A binder for this site on the Antitoxin SocA-like Panacea domain-containing protein from Gammaproteobacteria has to satisfy two kinds of chemistry at once. It must cover a greasy, aromatic patch while also accommodating the acidic and basic side chains around it.

Target sequence: MHINQAGDYIILKLTEAFDEFNHLKLHKLLYYAQAWYLAFYGKKLFAEDFQAWIHGPINRTLYDRFVSTKSLYSDIERDDISPEFELNALSVQNRNHLDTILETDAKFSGVQLEEMTHKETPWIEARKGYRSSQRCEEPINAVVMREYYAARLKVNNDK

Starting minibinder, 94 residues: DEELVPLFESGEDADGGPYLEVTMVPRSEVSDEERRTGAESAVAFVRANRRTTDPDIRQVARLARALLLNHIRNAGDEFLADIEERLAAIPVNQ

Structure prediction before any mutation:
């Protein structure tokens, strides 16, 4: 699906719940949508890879959509939904997937989600050779993402 | 266009530790018994880990709970309807 459709769905659901969120949080929720889609379905939800920015994973198309009016720390509001957005154009599977991501991760702030991604192999590997404060736009490898997040579903129940 | 459903499978790793896996599979490739056994494994996993302090296990428990709940609700799955109530009754680490 297109990143902007998924973004608009998330904006709709969060604003319906009166949950305040910023541009940064939108990127992180969509990153985890891609991450868990790779783990569950073995293929990408979004064709474009996320980039390994200092601020964690960022989708360039989504960033460019908002950059003229909203920084990463600007609040996203219901009026930011595209006039062309059609809820019924989303498949049941994709709505179920996005609802699952929201129920799992929407309670975290954008900064908390960013901090989570900084500790995870996909972002770390994409930054290899860069200093922590260095600007980086390297794509986060989807194969690395699939392997990392699928492995996270395996839990040892030793007490 | 084939309907995909979550299939949860339990097993033991090489060290004898139990694990839970989830895959999205075509509905035609799983029996109702397999779906129910998997759903019961997911309920047990979520219940056992509802108060975990391990952030990785906590995230996986929330994800497994959310995936199964949203599948049952969105598909109107009457065969697993009792699972919905049992999962909804388990708050994961509040």
């Amino acid at each position: 699906m297109h990143i902007n459709q998924a973004g608009d769905y998330i904006i709709l659901k969060l604003t319906e719940a009166f949950d305040e969120f910023n541009h940064l949080k939108l990127h992180k929720l969509l990153y985890y949508a891609q991450a868990w889609y790779l783990a569950f379905y073995g293929k990408k939800l979004f064709a474009e890879d996320f980039q390994a920015w200092i601020h964690g994973p960022i989708n360039r198309t989504l960033y460019d959509r908002f950059v003229s009016t909203k920084s990463l720390y600007s609040d996203i509001e219901r009026d930011d939904i595209s006039p062309e957005f059609e809820l019924n154009a989303l498949s049941v599977q994709n709505r179920n997937h996005l609802d699952t991501i929201l129920e799992t991760d929407a309670k975290f702030s954008g900064v908390q989600l960013e901090e989570m991604t900084h500790k995870e192999t996909p972002w770390i590997e994409a930054r290899k050779g860069y200093r922590s404060s260095q600007r980086c736009e390297e794509p986060i490898n989807a194969v690395v993402m699939r392997e990392y997040y699928a492995a996270r579903l395996k839990v040892n129940n030793d007490k | 266009d084939e309907e995909l459903v979550p299939l949860f499978e339990s097993g033991e790793d090489a060290d004898g530790g139990p694990y839970l896996e989830v895959t999205m599979v075509p509905r035609s490739e799983v029996s109702d018994e397999e779906r129910r056994t998997g759903a019961e494994s997911a309920v047990a996993f979520v219940r056992a880990n509802r108060r975990t302090t391990d952030p990785d296990i906590r995230q996986v428990a929330r994800l497994a709970r959310a995936l199964l709940l949203n599948h049952i609700r969105n598909a109107g799955d009457e065969f697993l309807a009792d699972i919905e109530e049992r999962l909804a009754a388990i708050p994961v680490n509040q």

The binder's second helix and two of its strands meet the hydrophobic patch formed by target Trp36, Phe40, Tyr41 and Leu153. Nearby lie the target's charged Glu103, Asp105, Lys107, Arg152 and Lys154. Each candidate below is made from, and compared with, the best design so far, called the parent. All structures are predicted, and the binding verdicts are computed from them rather than measured.

## Lysine at 45

The p.Phe45Lys variant is predicted to associate with the target less readily than the parent. Phe45, in the binder's first helix, has no consistent target contact, yet with lysine there the binder cannot be placed reliably. The ring may support the binder's own fold.

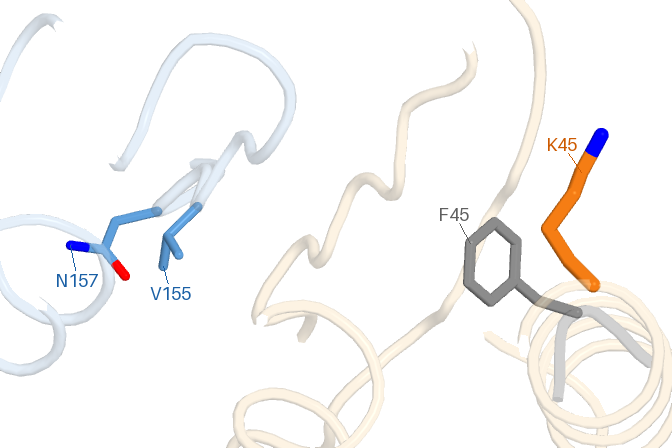
The p.Phe45Lys site, with the old side chain gray, the new one orange, and target Val155 and Asn157 blue. Dashes in these pictures mark polar contacts in a single prediction; the discussion ignores those that don't recur across predictions.

## Asparagine at 45

Given p.Phe45Asn, the binder is expected to bind worse. Once again, no dependable arrangement of the complex emerges. Asparagine is neutral, so charge alone cannot account for both results, and the loss of a large hydrophobic group is the likelier cause. Phe45 stays.

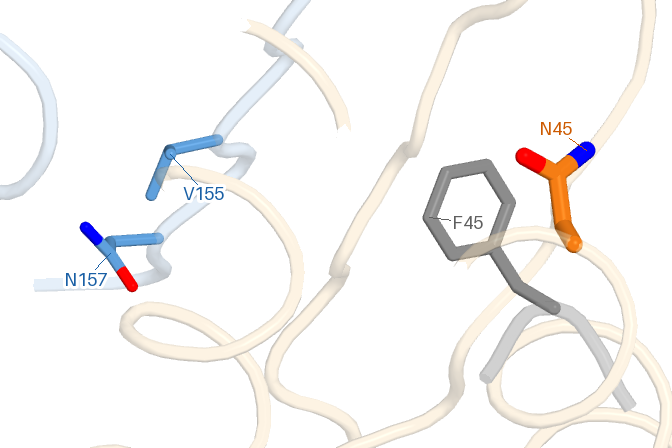
The p.Phe45Asn swap, shown with target Val155 and Asn157.

## Isoleucine at 60

The model suggests that p.Val60Ile raises affinity. In the second helix, isoleucine rests against target Leu153 just as valine does, and its extra carbon may fill the space better. Elsewhere, binder Leu67 gains contact with target Thr100, while binder Gln59 loses its hydrogen bond to target Arg152. This candidate becomes the parent.

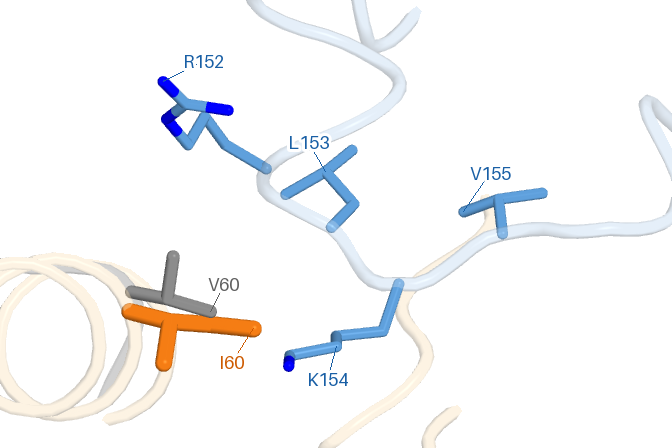
The p.Val60Ile swap with target Arg152, Leu153, Lys154 and Val155.

## Tyrosine at 62

The p.Arg62Tyr variant is predicted to associate about as readily as the parent. From the second helix, Arg62 hydrogen-bonds to the backbone of target Thr104, forms a salt bridge with Asp105 and leans on Phe108, but sits near the positive Lys107. Tyrosine only grazes Thr104, Lys107 and Phe108. Relief from repulsion may offset the lost attractions. The parent keeps arginine.

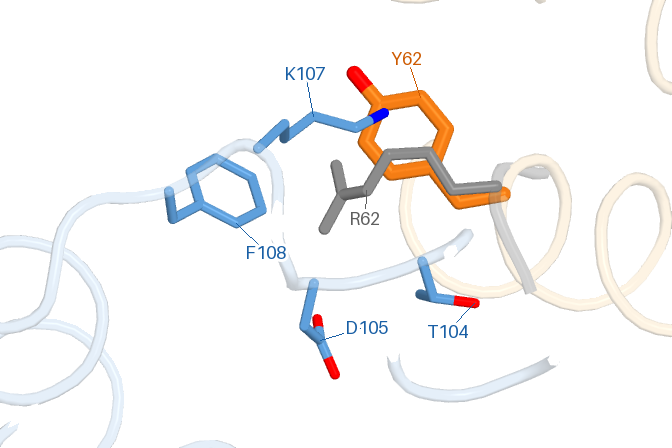
The p.Arg62Tyr swap among target Thr104, Asp105, Lys107 and Phe108.

## Tyrosine at 20

With p.Leu20Tyr, the binder is expected to bind worse. Leu20, on the second strand, only brushes target Leu153 and Lys154. Tyrosine brings a backbone hydrogen bond to target Val155, but the binder's neighbouring Tyr19 loses contact with Lys154. That trade may be unfavorable, and the swap is dropped.

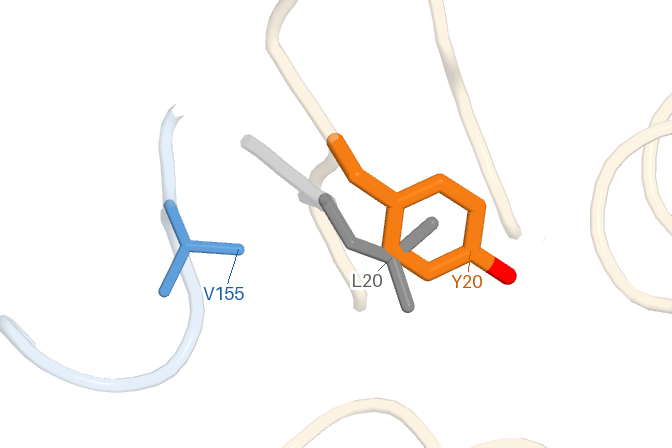
The p.Leu20Tyr swap beside target Val155.

## Histidine at 70

The model puts affinity lower after p.Asn70His. Asn70, on the second helix, lies against target Asp99. Histidine keeps that contact and also touches and hydrogen-bonds to target Asn96. These added contacts do not explain the decline, and asparagine stays.

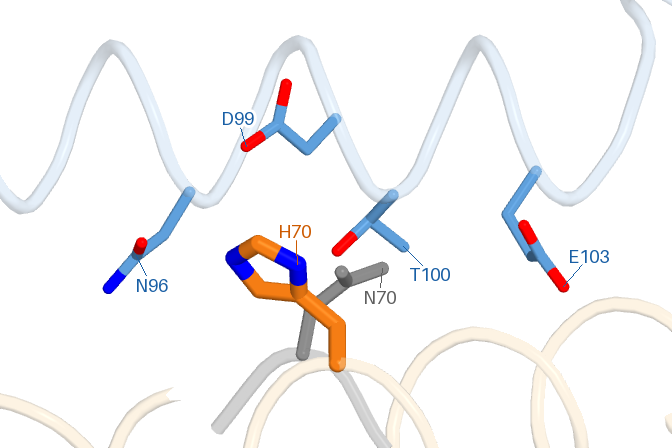
The p.Asn70His swap with target Asn96, Asp99, Thr100 and Glu103.

## Phenylalanine at 19

The p.Tyr19Phe variant is computed to associate about as readily as the parent. Either ring on the second strand lies against target Lys154, suggesting that the hydroxyl adds little. Binder Gln59 regains its hydrogen bond to target Arg152, but the parent is unchanged.

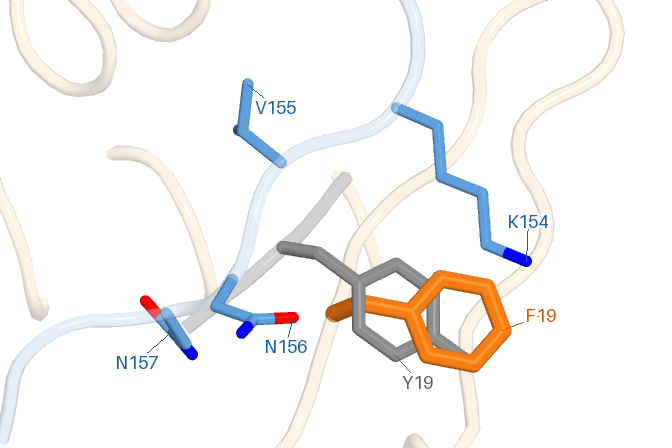
The p.Tyr19Phe swap along target Lys154, Val155, Asn156 and Asn157.

## Aspartate at 23

Given p.Thr23Asp, the binder is expected to bind much as before. Thr23, on the second strand, hardly reaches target Lys159, and aspartate finds no lasting partner despite its complementary charge. The bond from binder Gln59 to target Arg152 returns here too. The swap is not kept.

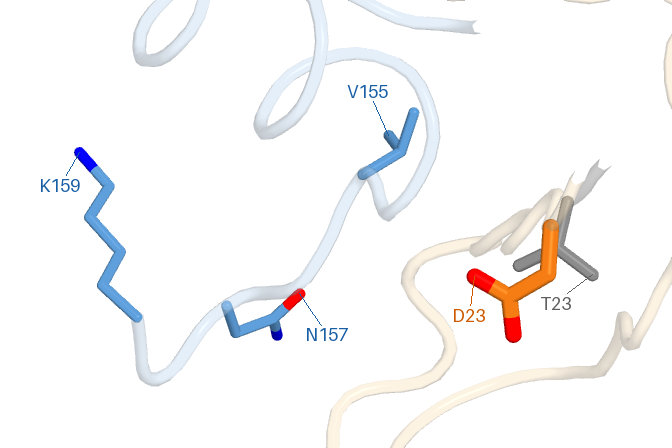
The p.Thr23Asp swap with target Val155, Asn157 and Lys159.

## Serine at 52

The model suggests that p.Thr52Ser leaves affinity higher than before. Neither residue at this binder loop position makes a steady contact with the target. Binder Gln59 recovers its bond to target Arg152, while binder Ile60 loses contact with target Leu153. That same bond has already returned without benefit, so the contacts leave the gain unexplained. Ser52 joins Ile60 in the new parent.

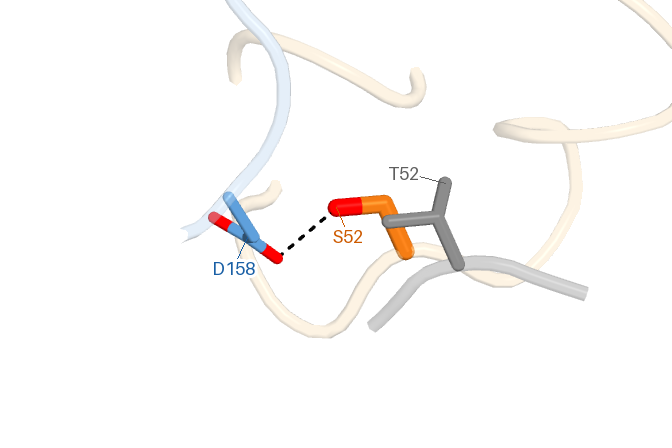
The p.Thr52Ser swap, shown with target Asp158.

## Phenylalanine at 24

The p.Met24Phe variant is predicted to associate far less readily than the parent. Both side chains reach from the second strand to target Phe40 and Tyr41, and binder Leu20 gains a backbone hydrogen bond to target Lys154. The contacts show no obvious defect, though flexible methionine may fit these rings in a way that a rigid ring cannot. Met24 stays.

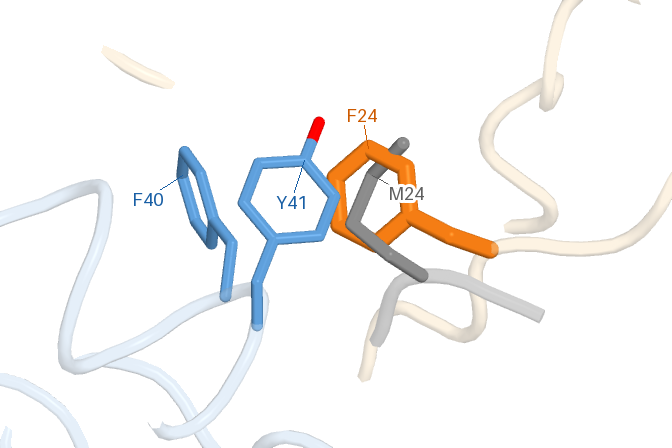
The p.Met24Phe swap against target Phe40 and Tyr41.

## Isoleucine at 20, lysine at 24

With p.Leu20Ile and p.Met24Lys together, the binder is expected to bind far worse. The backbone hydrogen bond that Leu20 makes to target Val155 in this parent disappears, and isoleucine merely skims Leu153. Lysine gives up methionine's packing on target Phe40 and Tyr41, instead bonding to the Phe40 backbone and touching Asn157.

The whole binder shifts. Its Val22 gains a backbone bond to target Asn156, while its Leu67 leaves target Thr100 and its Asn70 loses a bond to the backbone of target Asp99. A charge at the aromatic patch is a plausible cause, but neither swap is tested alone. Both are dropped.

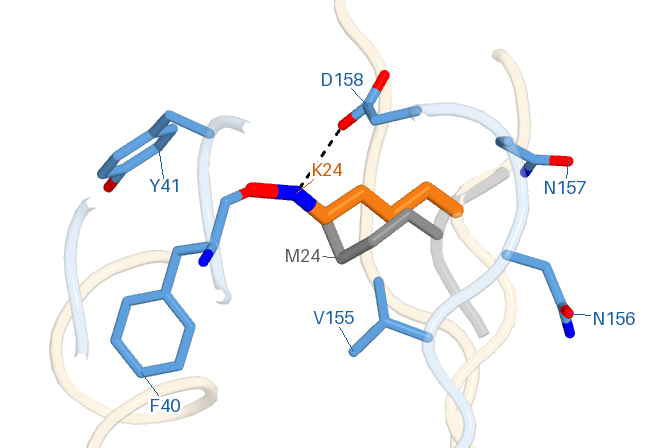
The p.Met24Lys swap with target Phe40, Tyr41 and Val155 through Asp158, the old binder overlaid on the new pose.

## Proline at 53

The model leaves affinity roughly where it was after p.Thr53Pro. Neither residue holds a target contact, and this binder loop appears to tolerate proline's restricted backbone. The parent keeps threonine.

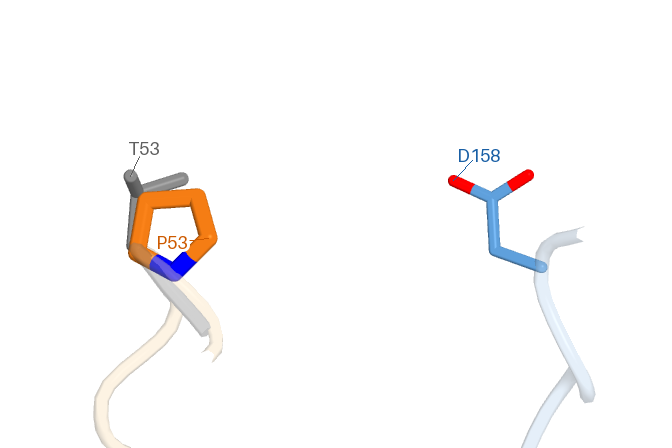
The p.Thr53Pro swap, shown with target Asp158.

## Glutamine at 18

The p.Pro18Gln variant is predicted to associate far less readily than the parent. This second-strand position keeps its backbone hydrogen bond to target Asn157, but other contacts rearrange. Binder Glu21 gains a salt bridge to target Lys154, binder Met24 gains a backbone bond to target Phe40, and binder Gln59 switches from target Arg152 to the Thr104 backbone. Meanwhile, binder Arg62 leaves target Phe108, and binder Arg65 loses its salt bridge to target Glu103. Proline's rigidity may help keep strand and helix seated together, and it is retained.

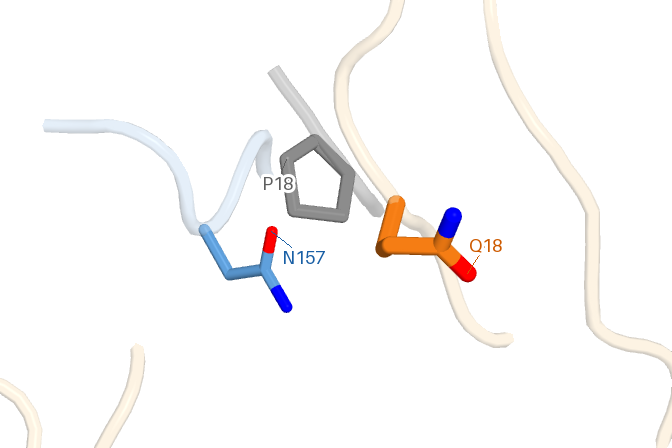
The p.Pro18Gln swap beside target Asn157.

## Threonine at 62

Given p.Arg62Thr, the binder is expected to bind far worse. Threonine touches target Thr104 but lacks arginine's hydrogen bond there, its Asp105 salt bridge and its Phe108 contact. Along the helix, binder Arg65 and Ala66 lose hold of target Glu103, while binder Asn70 moves its hydrogen bond from the target's Asp99 backbone to Glu103.

Since tyrosine is tolerated here, the missing salt bridge is an incomplete explanation. Threonine may be too short, or its branching next to the backbone may suit the helix poorly. Arg62 stays.

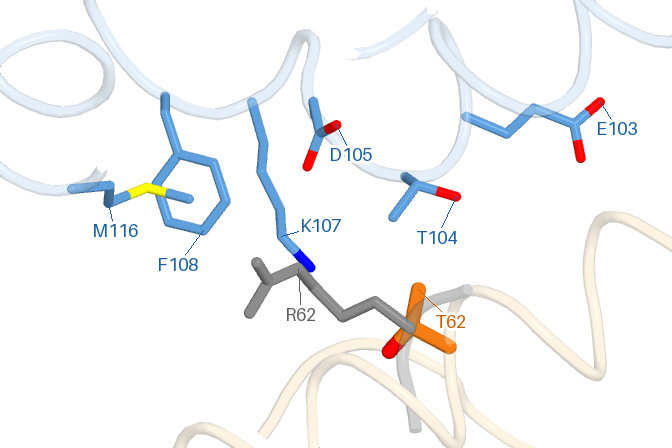
The p.Arg62Thr swap among target Glu103, Thr104, Asp105, Lys107, Phe108 and Met116.

## Phenylalanine at 20, glutamine at 21

The model suggests that p.Leu20Phe with p.Glu21Gln raises affinity. Both strand positions keep their roles, with 20 bonding through its backbone to target Val155 and 21 resting on target Lys154. The gains lie elsewhere: binder Asp13 forms a salt bridge with Lys154, binder Pro18 settles against target Asn157, and binder Gln59 hydrogen-bonds to target Asp105. Binder Val22 loses its packing against target Leu153.

Removing the charge at 21 may free Lys154 to pair with Asp13, but the effects of the two swaps cannot be separated. Both pass into the new parent.

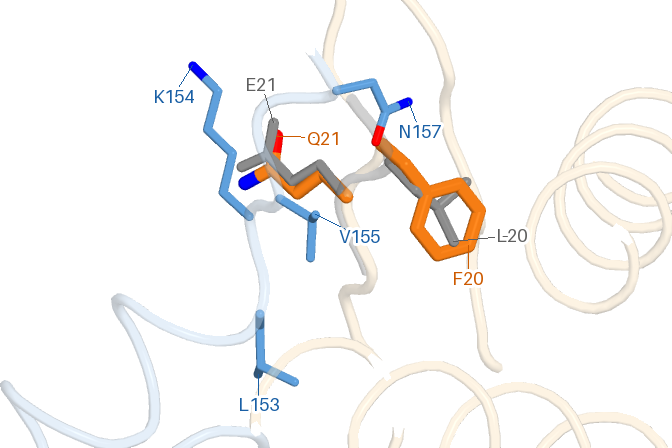
The p.Leu20Phe and p.Glu21Gln swaps with target Leu153, Lys154, Val155 and Asn157.

## Aspartate at 63

The p.Leu63Asp variant is predicted to associate far less readily than the parent. Leu63 extends from the second helix onto target Trp36, Phe40 and Thr104, whereas aspartate yields no trustworthy placement of the binder. Burying a carboxylate against those rings probably strips it of water with little in return. Leucine stays.

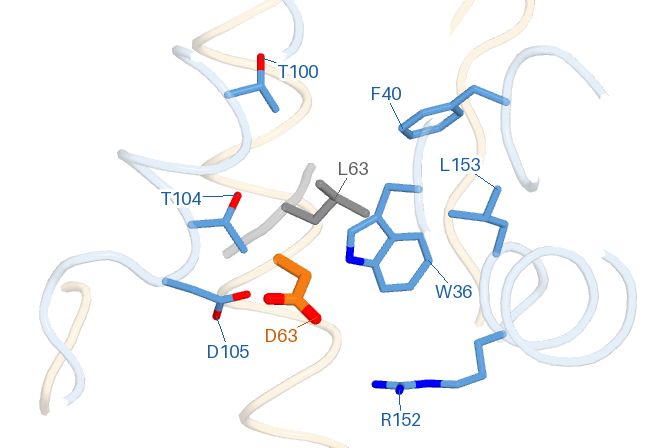
The p.Leu63Asp variant overlaid on the earlier design's pose, with target residues including Trp36, Phe40 and Thr104.

## What this target wants

The best design of the series carries p.Leu20Phe, p.Glu21Gln, p.Thr52Ser and p.Val60Ile. It is predicted to bind far better than the start, and its interface is modelled with confidence.

Final sequence: DEELVPLFESGEDADGGPYFQVTMVPRSEVSDEERRTGAESAVAFVRANRRSTDPDIRQIARLARALLLNHIRNAGDEFLADIEERLAAIPVNQ

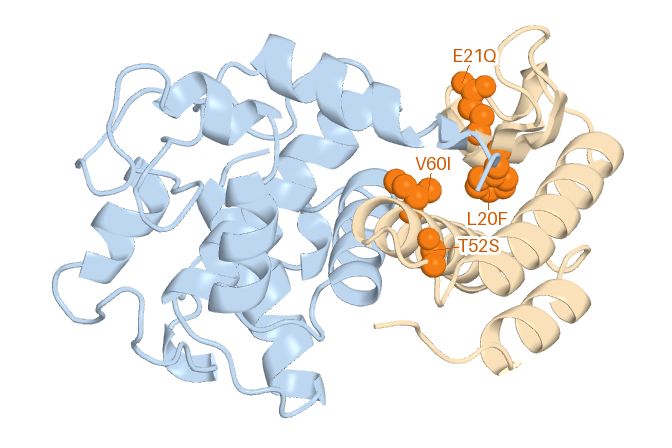
The final complex, with the target pale blue, the binder pale orange and the side chains that differ from the start as orange spheres.

The predictions favor a hydrophobic centre, where binder Leu4, Val22, Met24, Leu63 and Leu67 cover target Trp36, Phe40 and Tyr41. Beside it, isoleucine is preferred to valine at binder position 60, and in the final complex it touches target Trp36, Arg152 and Val155. Binder Phe45 also reaches Val155 in that complex.

They also favor a binder strand whose Pro18, Phe20 and Val22 make backbone hydrogen bonds to target Asn157, Val155 and Leu153, with Phe20 and Gln21 supported only as a pair. Around the rim, polar partners match the target's chemistry. Binder Asp13 and Asp56 pair with target Lys154 and Arg152, binder Arg62 meets target Asp105, and the binder's Gln59, Asn70 and Asn74 supply hydrogen bonds. Position 62 appears to need a large side chain more than a charge, and serine is preferred to threonine at loop position 52 for reasons the contacts do not reveal.

In the binder, the predictions argue against aspartate at 63, polar replacements at 45, phenylalanine and possibly lysine at 24, glutamine at 18, tyrosine at 20, threonine at 62 and histidine at 70. Several of these add hydrogen bonds and still fare worse, so the predictions favor preserving the fit of strand and helix over collecting extra contacts.